# Side-Chain Substitutions in a Minibinder Against Acyl-CoA Thioester Hydrolase

The target is an acyl-CoA thioester hydrolase, an enzyme that cleaves acyl-CoA into a free acid and coenzyme A. The site considered here combines strands offering nonpolar side chains and accessible backbone, a neighboring helix, and several largely polar loops.

Target sequence: MPTVLDTRIQNRFRVQPNHANNNATLHGGTLMKWLDEVGAMSAMRFAGETCVTARVNELDFERPIRIGDTALVEAYVYDSGRTSVHVALRAWREEPRSGETERTTASSFTFVAIDEDNTPVPVPELSAETEEGEQLRERALAADY

The binder has 86 residues and meets this site with two helices.

Starting sequence: HPDELTPAQEEYLRSESQRRRDDLAEQADDVQRMAFAIRESGGGTEEERRAYREAFAQFFKDFNATSEDIAEARKRFIASAKAKAQ

Computed backbone of the complex, before any changes:
């Protein structure tokens, strides 16, 4: 039974000029692309199946990420239905020399697990197993996306 | 395997999903810009907040419609392969 921590994926992206607008701010569309990619990795880690994005449930642009920052993106599965996988997504701006982070973005996506015939398939039951995993799950379920 | 997506078909679907979401990139940038402007002004006016909510709702609708289009394309690939393999 996969645990919340088993599904956690973290990726770092260096924000370069081609990712940013004229105010040196990471494009919202580029950030969405990164959220979708990392979210899918988490969903597939959980399901053991190909997963496709079904819905963006919530997305909060809290703070900008700028050229020179590192965008740290984290995804983890916090809930599942029969064939659906609910993924919490967070992003931080990380100062590259110190590693200090500040949250910039909170979101939630729903994925659906599918087989080779594009038919939805059942996913495993989710387990927390640790205090850290349970805290992550509780934050996501409380709608603190 | 006549009922499976080929690696090329899977790459096409992933690439098309990225391309369509990139086409929505300016809409996402507009929504982001509106959110930051409201925050910087201490909450904005009622009109500004309403405009933001409408833009955000439209963005989610368009984004989710793009996801449905990719899922439908996958179904068509599988149906076509099954028809040929019969």
């Amino acid at each position: 039974m996969p645990t919340v921590l088993d599904t956690r994926i973290q990726n770092r992206f260096r924000v370069q000029p081609n990712h940013a607008n004229n105010n040196a701010t990471l494009h919202g569309g580029t950030l969405m692309k990164w959220l979708d990619e990392v979210g899918a990795m988490s969903a597939m880690r959980f399901a053991g199946e190909t997963c496709v994005t079904a819905r963006v449930n919530e997305l909060d642009f809290e703070r900008p990420i700028r050229i020179g920052d590192t965008a740290l993106v984290e995804a983890y599965v916090y809930d599942s239905g029969r064939t659906s996988v609910h993924v919490a997504l967070r992003a931080w701006r990380e100062e590259p020399r110190s590693g200090e982070t500040e949250r910039t973005t909170a979101s939630s996506f729903t994925f659906v697990a599918i087989d080779e015939d594009n038919t939805p398939v059942p996913v495993p039951e989710l387990s927390a197993e640790t205090e850290e995993g349970e805290q992550l799950r509780e934050r996501a379920l409380a709608a603190d996306y | 395997h006549p009922d499976e997506l080929t690696p090329a078909q899977e790459e096409y679907l992933r690439s098309e999903s990225q391309r369509r979401r990139d086409d929505l990139a300016e809409q996402a940038d507009d929504v982001q810009r509106m959110a930051f402007a409201i925050r910087e002004s201490g909450g904005g006016t009622e009109e500004e907040r309403r405009a933001y909510r409408e833009a955000f709702a439209q963005f989610f609708k368009d984004f989710n419609a793009t996801s449905e289009d990719i899922a439908e394309a996958r179904k068509r690939f599988i149906a076509s392969a099954k028809a040929k393999a019969q």

All structures and effects on binding are computed predictions, not measurements. Each trial alters the incumbent, the best design so far, and its substitutions carry forward only if the variant ranks higher.

## Trial 1: E4D+Q32E+R39I+F60W

The predicted effect of E4D+Q32E+R39I+F60W on binding is unfavorable. In the incumbent, Gln32 and Arg39 hydrogen-bond to the backbone of target Gly28 and Glu62, respectively, while binder Phe60 lies along target Val56 through Leu59. Binder Glu4 makes no lasting contact. The variant cannot be placed reliably; lost hydrogen-bond donors or the bulkier ring could be responsible.

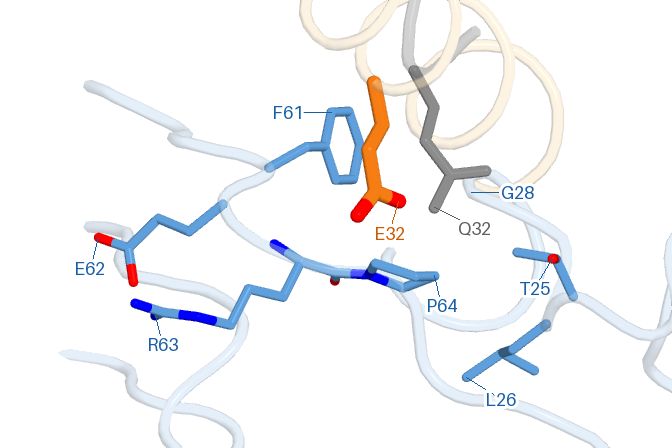
Q32E, overlaid on the incumbent's pose, with the old side chain gray, the new one orange, and target residues including Gly28 and Phe61 blue. In every panel, a dashed line is a polar contact in that particular model; the text follows the consensus of the predictions, so the two can differ.

## Trial 2: F36A+F60H+R74M+K75H

Judged against the incumbent, the F36A+F60H+R74M+K75H variant's predicted hold is looser. Binder Phe36 had rested against target Phe61, Arg63 and Pro64, and binder Arg74 and Lys75 against target Asn118. No dependable pose emerges. Removing one aromatic ring and making another more polar plausibly costs packing, although neither change is isolated.

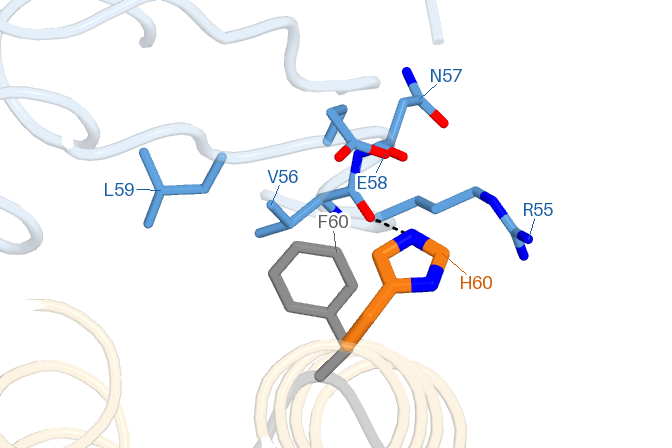
F60H beside target residues Arg55 through Leu59.

## Trial 3: L5Y+F59W

With L5Y+F59W, predicted affinity is improved, and both substitutions carry forward. On helix 2, Trp59 keeps the phenylalanine's contact with target Met32 and also reaches target Leu59. Along helix 1, some hydrogen bonds disappear while binder Glu26 and Asp29 gain bonds to target His27 and Asn21, respectively. Binder position 5, in a loop, has no steady contact before or after, but this alone does not establish that tryptophan supplies the gain.

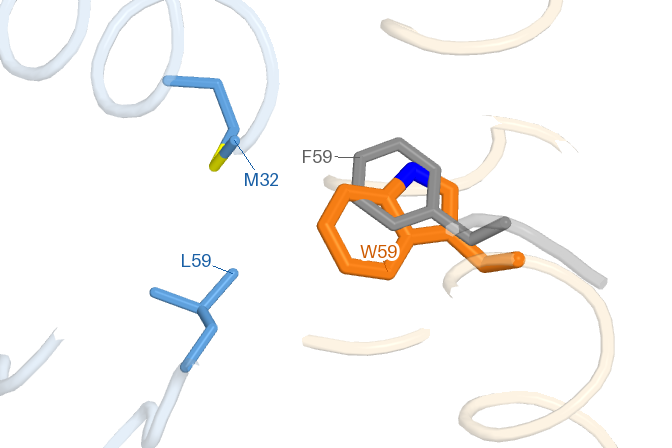
F59W with target Met32 and Leu59.

## Trial 4: A71F

After A71F, modelled binding stays about level, so the incumbent stands. Ala71 on helix 2 has no steady partner, whereas phenylalanine meets target Val52 and Asn118. Meanwhile, the helix 1 hydrogen bonds revert to their starting pattern, which may offset the added packing.

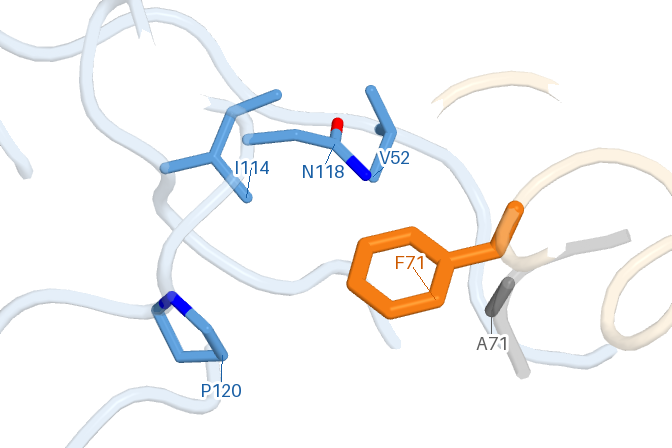
A71F among target Val52, Ile114, Asn118 and Pro120.

## Trial 5: F36L+I78R

The computed effect of F36L+I78R on binding is unfavorable. The incumbent's Phe36 covers target Phe61 through Pro64, and its Ile78 touches target Asp117 and Asn118. Leucine offers less flat surface than phenylalanine. Arginine could in principle pair with the aspartate, but the variant's placement is too uncertain to show this.

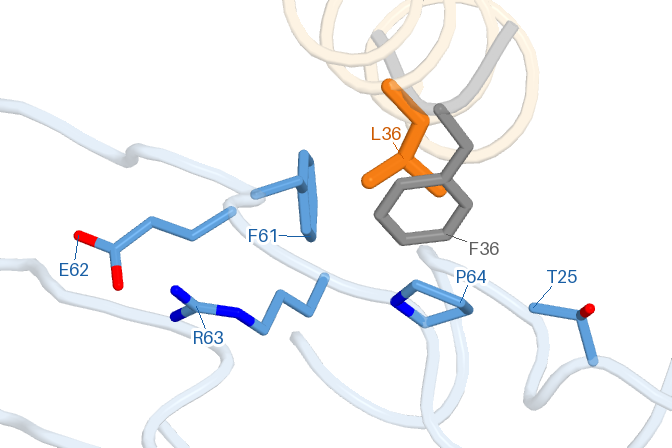
F36L near target Thr25 and Phe61 through Pro64.

## Trial 6: N64Y

The N64Y variant's predicted hold is far looser than the incumbent's. Asn64 on helix 2 lies against target Arg55 and hydrogen-bonds to the backbone of target Val56. With tyrosine, no reliable pose remains. A compact amide suits exposed strand backbone, whereas a large ring probably cannot fit or reproduce the bond.

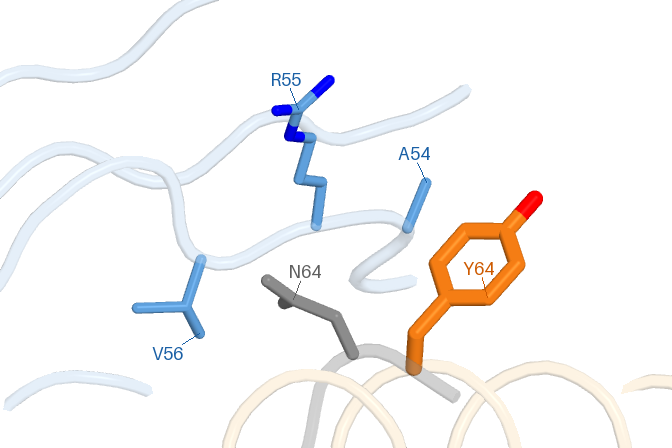
N64Y beside target Ala54, Arg55 and Val56.

## Trial 7: A25S+E26R+F36Y+E68D

With A25S+E26R+F36Y+E68D, predicted affinity is compromised. Binder Ala25 and Glu68 only graze the target, but binder Glu26 bonds to target His27, and arginine reverses its charge. Tyrosine also adds a hydroxyl to the binder's ring at position 36. Either could interfere, but the variant's pose is unresolved.

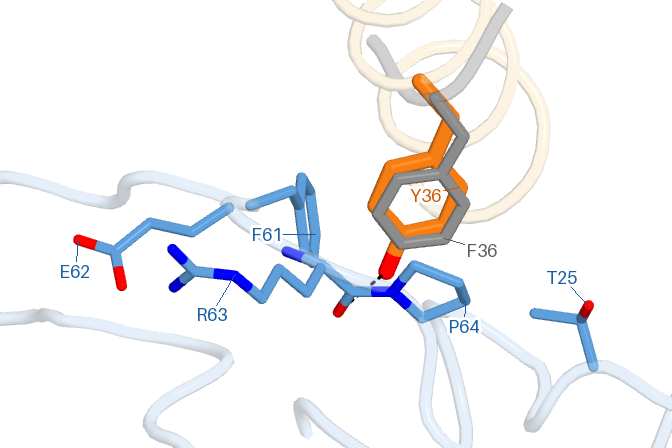
F36Y with target Thr25 and Phe61 through Pro64.

## Trial 8: R33Q

After R33Q, modelled binding moves upward, and Gln33 joins the incumbent. Arginine at this helix 1 position merely brushes target Asn23; glutamine forms a hydrogen bond with it. The shorter, neutral amide appears better matched to this polar loop.

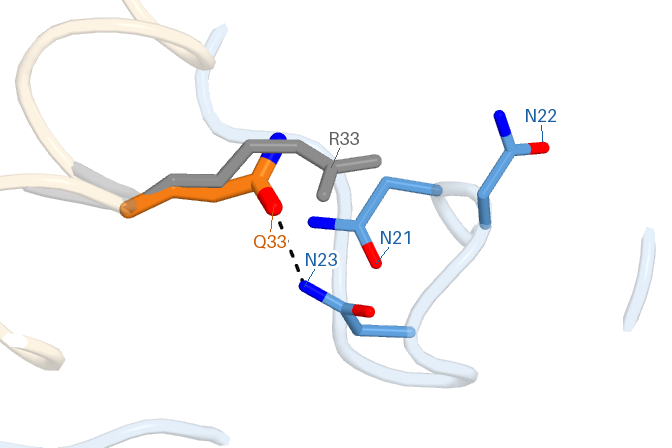
R33Q beside target Asn21, Asn22 and Asn23.

## Trial 9: R39E+F56W

The predicted effect of R39E+F56W on binding is strongly unfavorable. Binder Trp56 retains contact with target Leu59 and adds target Phe61, but binder Glu39 loses the arginine's packing and backbone bond at target Glu62. Glutamate cannot donate that bond and may be repelled by the acidic neighbor. Crowding could also contribute, since binder Trp59 loses contact with target Leu59.

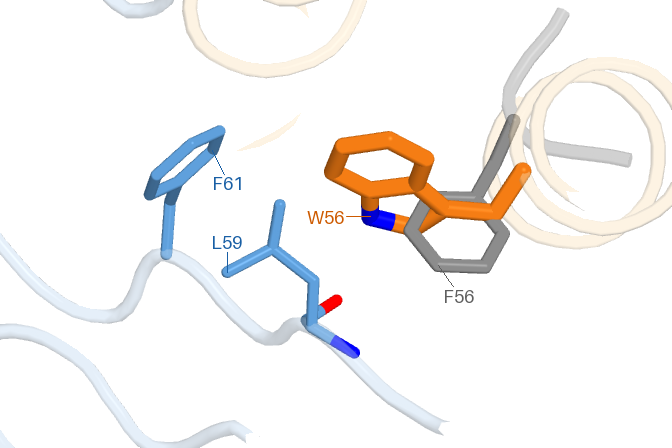
F56W with target Leu59 and Phe61.

## Trial 10: F36M

Against the incumbent, the F36M variant's expected hold is looser. Methionine touches the same target residues, Phe61 through Pro64, so the contacts alone do not explain the decline. A rigid, flat ring may fit this surface better than a flexible chain.

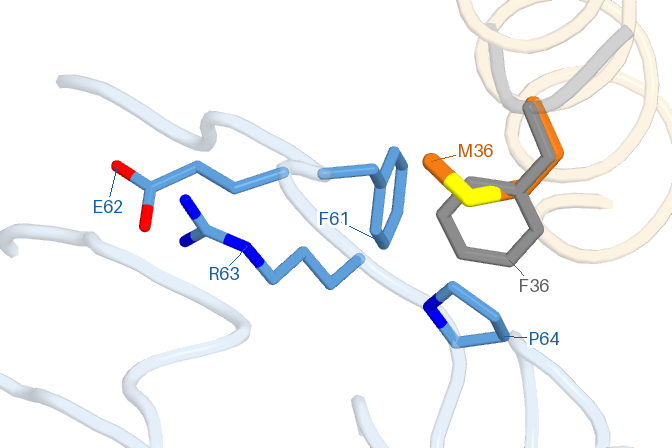
F36M against target Phe61 through Pro64.

## Trial 11: W59F

With W59F, computed affinity is improved, and the reversion is kept. Binder Phe59 retains target Met32 and gives up target Leu59, which binder Phe60 now contacts. Binder Phe63 also gains target Thr53 and Phe109. The smaller ring seems to let its neighbors settle, suggesting that the gain in Trial 3 either came from L5Y or depended on the surrounding sequence.

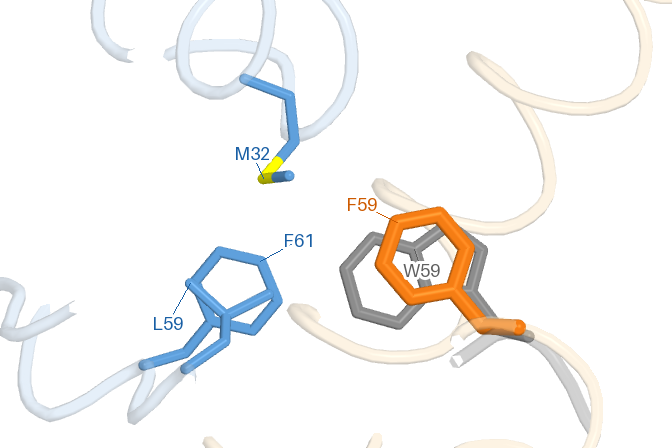
W59F near target Met32, Leu59 and Phe61.

## Trial 12: F36R

After F36R, modelled binding moves sharply downward. The ring that covered target Phe61, Arg63 and Pro64 is gone, and the binder has no trustworthy placement. Arginine probably sacrifices nonpolar packing while bringing positive charge near target Arg63.

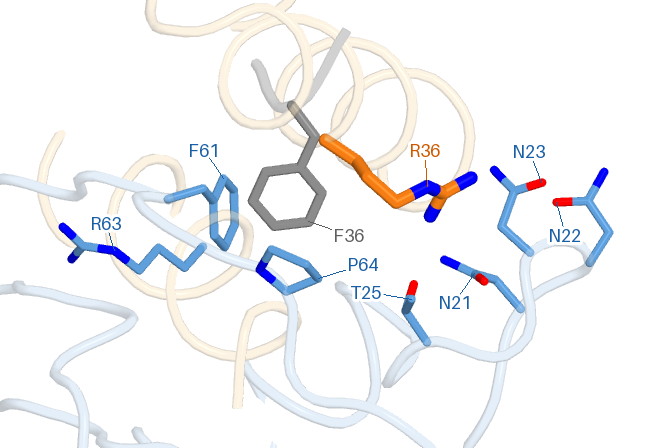
F36R, overlaid on the incumbent's pose, near target Asn23, Phe61, Arg63 and Pro64.

## Trial 13: N64A

The predicted effect of N64A on binding is unfavorable. Alanine loses the contact with target Arg55 and the backbone bond to target Val56, and only skims target Ala54. Binder Arg39, Phe60 and Phe63 lose contacts too. Since both smaller and larger replacements rank lower, asparagine's particular reach and polarity appear to matter.

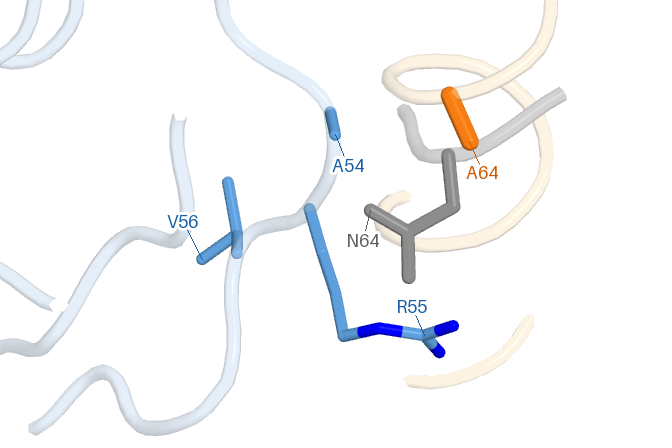
N64A with target Ala54, Arg55 and Val56.

## Trial 14: D29S+K82Y

The D29S+K82Y variant's computed hold is far looser than the incumbent's. Binder Asp29 had bonded to target Asn21 and the backbone of target Gly28; the shorter serine keeps only a contact with target His27. On helix 2, Tyr82 forfeits the lysine's salt bridge to target Asp117. Either loss could account for the decline.

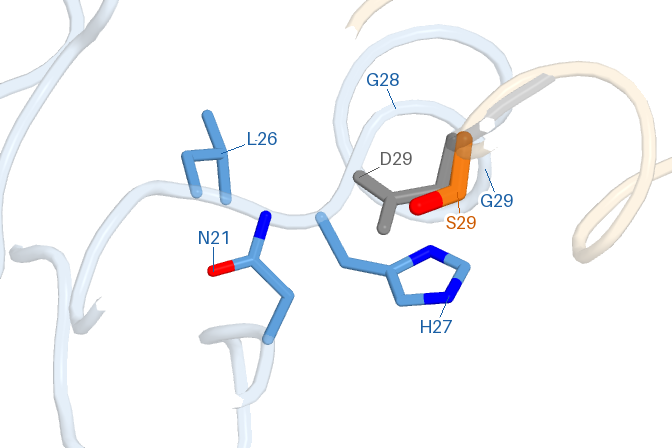
D29S among target Asn21, His27 and Gly28.

## Trial 15: V31M+Q32I+F36R+I78V

With V31M+Q32I+F36R+I78V, predicted affinity is severely compromised. Binder Val31, Gln32 and Phe36 all bordered target Phe61, and isoleucine cannot replace the glutamine's bond to the backbone of target Leu26. Binder Val78 shortens a side chain that faced target Asp117 and Asn118. The pose is uncertain, and because F36R alone causes a large drop, little follows about the other substitutions.

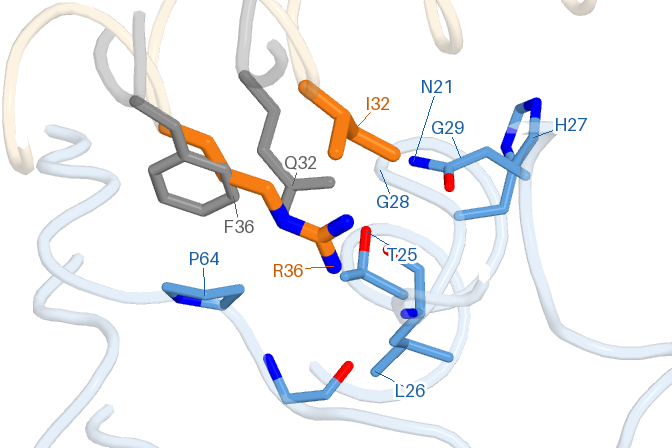
Q32I+F36R, overlaid on the incumbent's pose, near target Leu26, Gly28 and Pro64.

## Trial 16: F63I

After F63I, modelled binding moves neither clearly up nor down, and Phe63 stays. This helix 2 ring touches target Met32, Thr53, Val56 and Phe109, whereas isoleucine retains only Val56. A smaller hydrophobic residue apparently suffices: a well-connected side chain need not be indispensable.

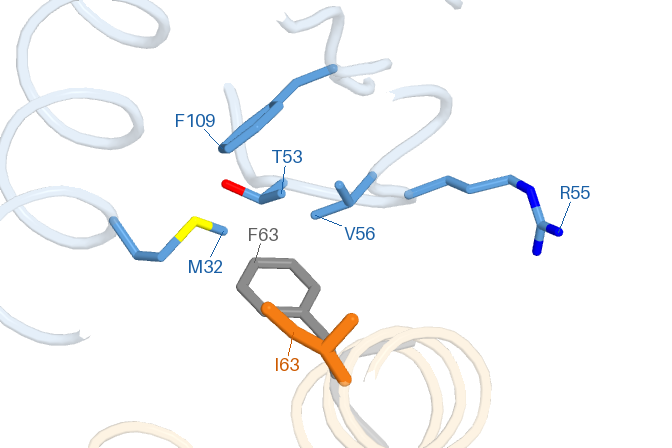
F63I among target Met32, Thr53, Val56 and Phe109.

## Trial 17: A71F

The predicted effect of A71F on binding is favorable, and Phe71 is adopted. The backbone hydrogen bond with target Asn118 persists, and the ring adds packing against target Val52, Asn118 and Pro120. Unlike in Trial 4, no contacts are lost elsewhere. The binder now carries Gln33 and Phe59, so the substitution's value appears to depend on its background.

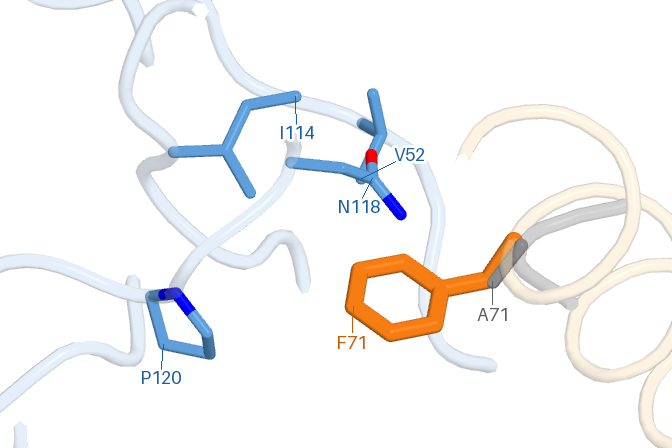
A71F with target Val52, Ile114, Asn118 and Pro120.

## Trial 18: D29N+F56M+S67F+D69F

Judged against the incumbent, the D29N+F56M+S67F+D69F variant's predicted hold is firmer, and all four substitutions are kept. Binder Asn29 preserves the bonds to target Asn21 and Gly28, suggesting that charge is unnecessary there. Binder Met56 still meets target Leu59, while binder Phe67 extends the serine's contact with target Ala54 to Thr53. Binder position 69 remains without a steady partner. Added strand packing may outweigh the contact lost between binder Val31 and target Phe61, but no substitution can be credited alone.

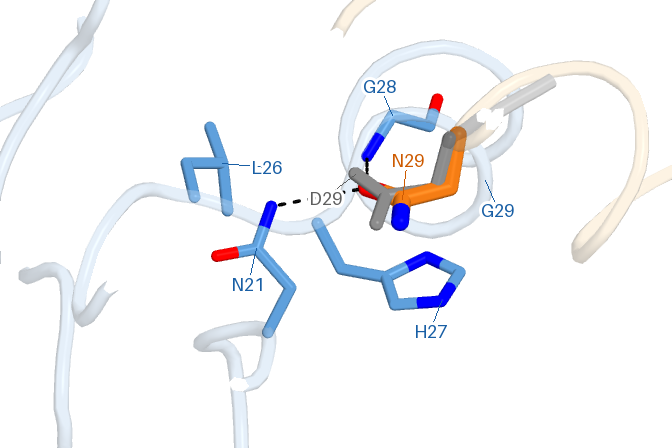
D29N beside target Asn21, His27 and Gly28.

## The best design

The Trial 18 variant is the overall best and ranks far above the start in predicted binding. It carries L5Y+D29N+R33Q+F56M+S67F+D69F+A71F, and its interface is modelled with confidence.

Final sequence: HPDEYTPAQEEYLRSESQRRRDDLAEQANDVQQMAFAIRESGGGTEEERRAYREAMAQFFKDFNATFEFIFEARKRFIASAKAKAQ

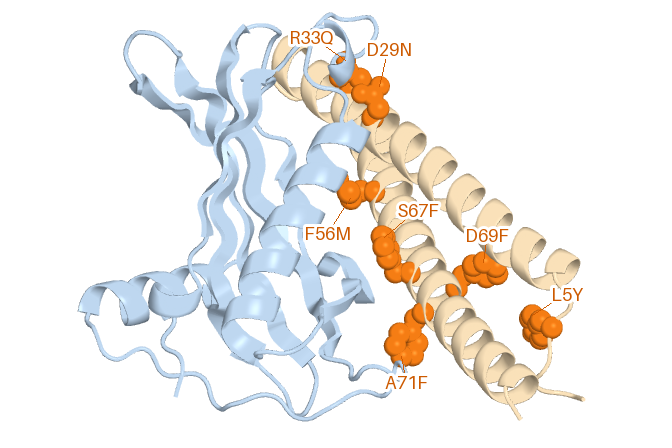
The final complex, with the target pale blue, the binder pale orange, and side chains that differ from the start as orange spheres.

## What this target wants from a binder

On binder helix 1, the predictions favor phenylalanine at position 36, against target Phe61, Arg63 and Pro64, accompanied by hydrogen-bonding side chains. Binder Gln33, which reaches target Asn23, has direct support. Evidence for binder Glu26, Gln32, Arg39 and asparagine or aspartate at 29 comes from contacts and combined substitutions.

On helix 2, they favor a hydrophobic face along the target's strands, with phenylalanine at 59 and, in a suitable background, 71. Binder Phe60 and Phe67 extend that face, though neither is tested alone, and positions 56 and 63 tolerate nonaromatic hydrophobic residues. Binder Asn64 supplies a bond to the strand backbone, and binder Lys82 pairs with target Asp117.

The predictions argue against replacing binder Phe36, especially with arginine, and against alanine or tyrosine at 64. Less directly, they disfavor an acid at 39 and combinations that remove the polar contacts at 29 and 82.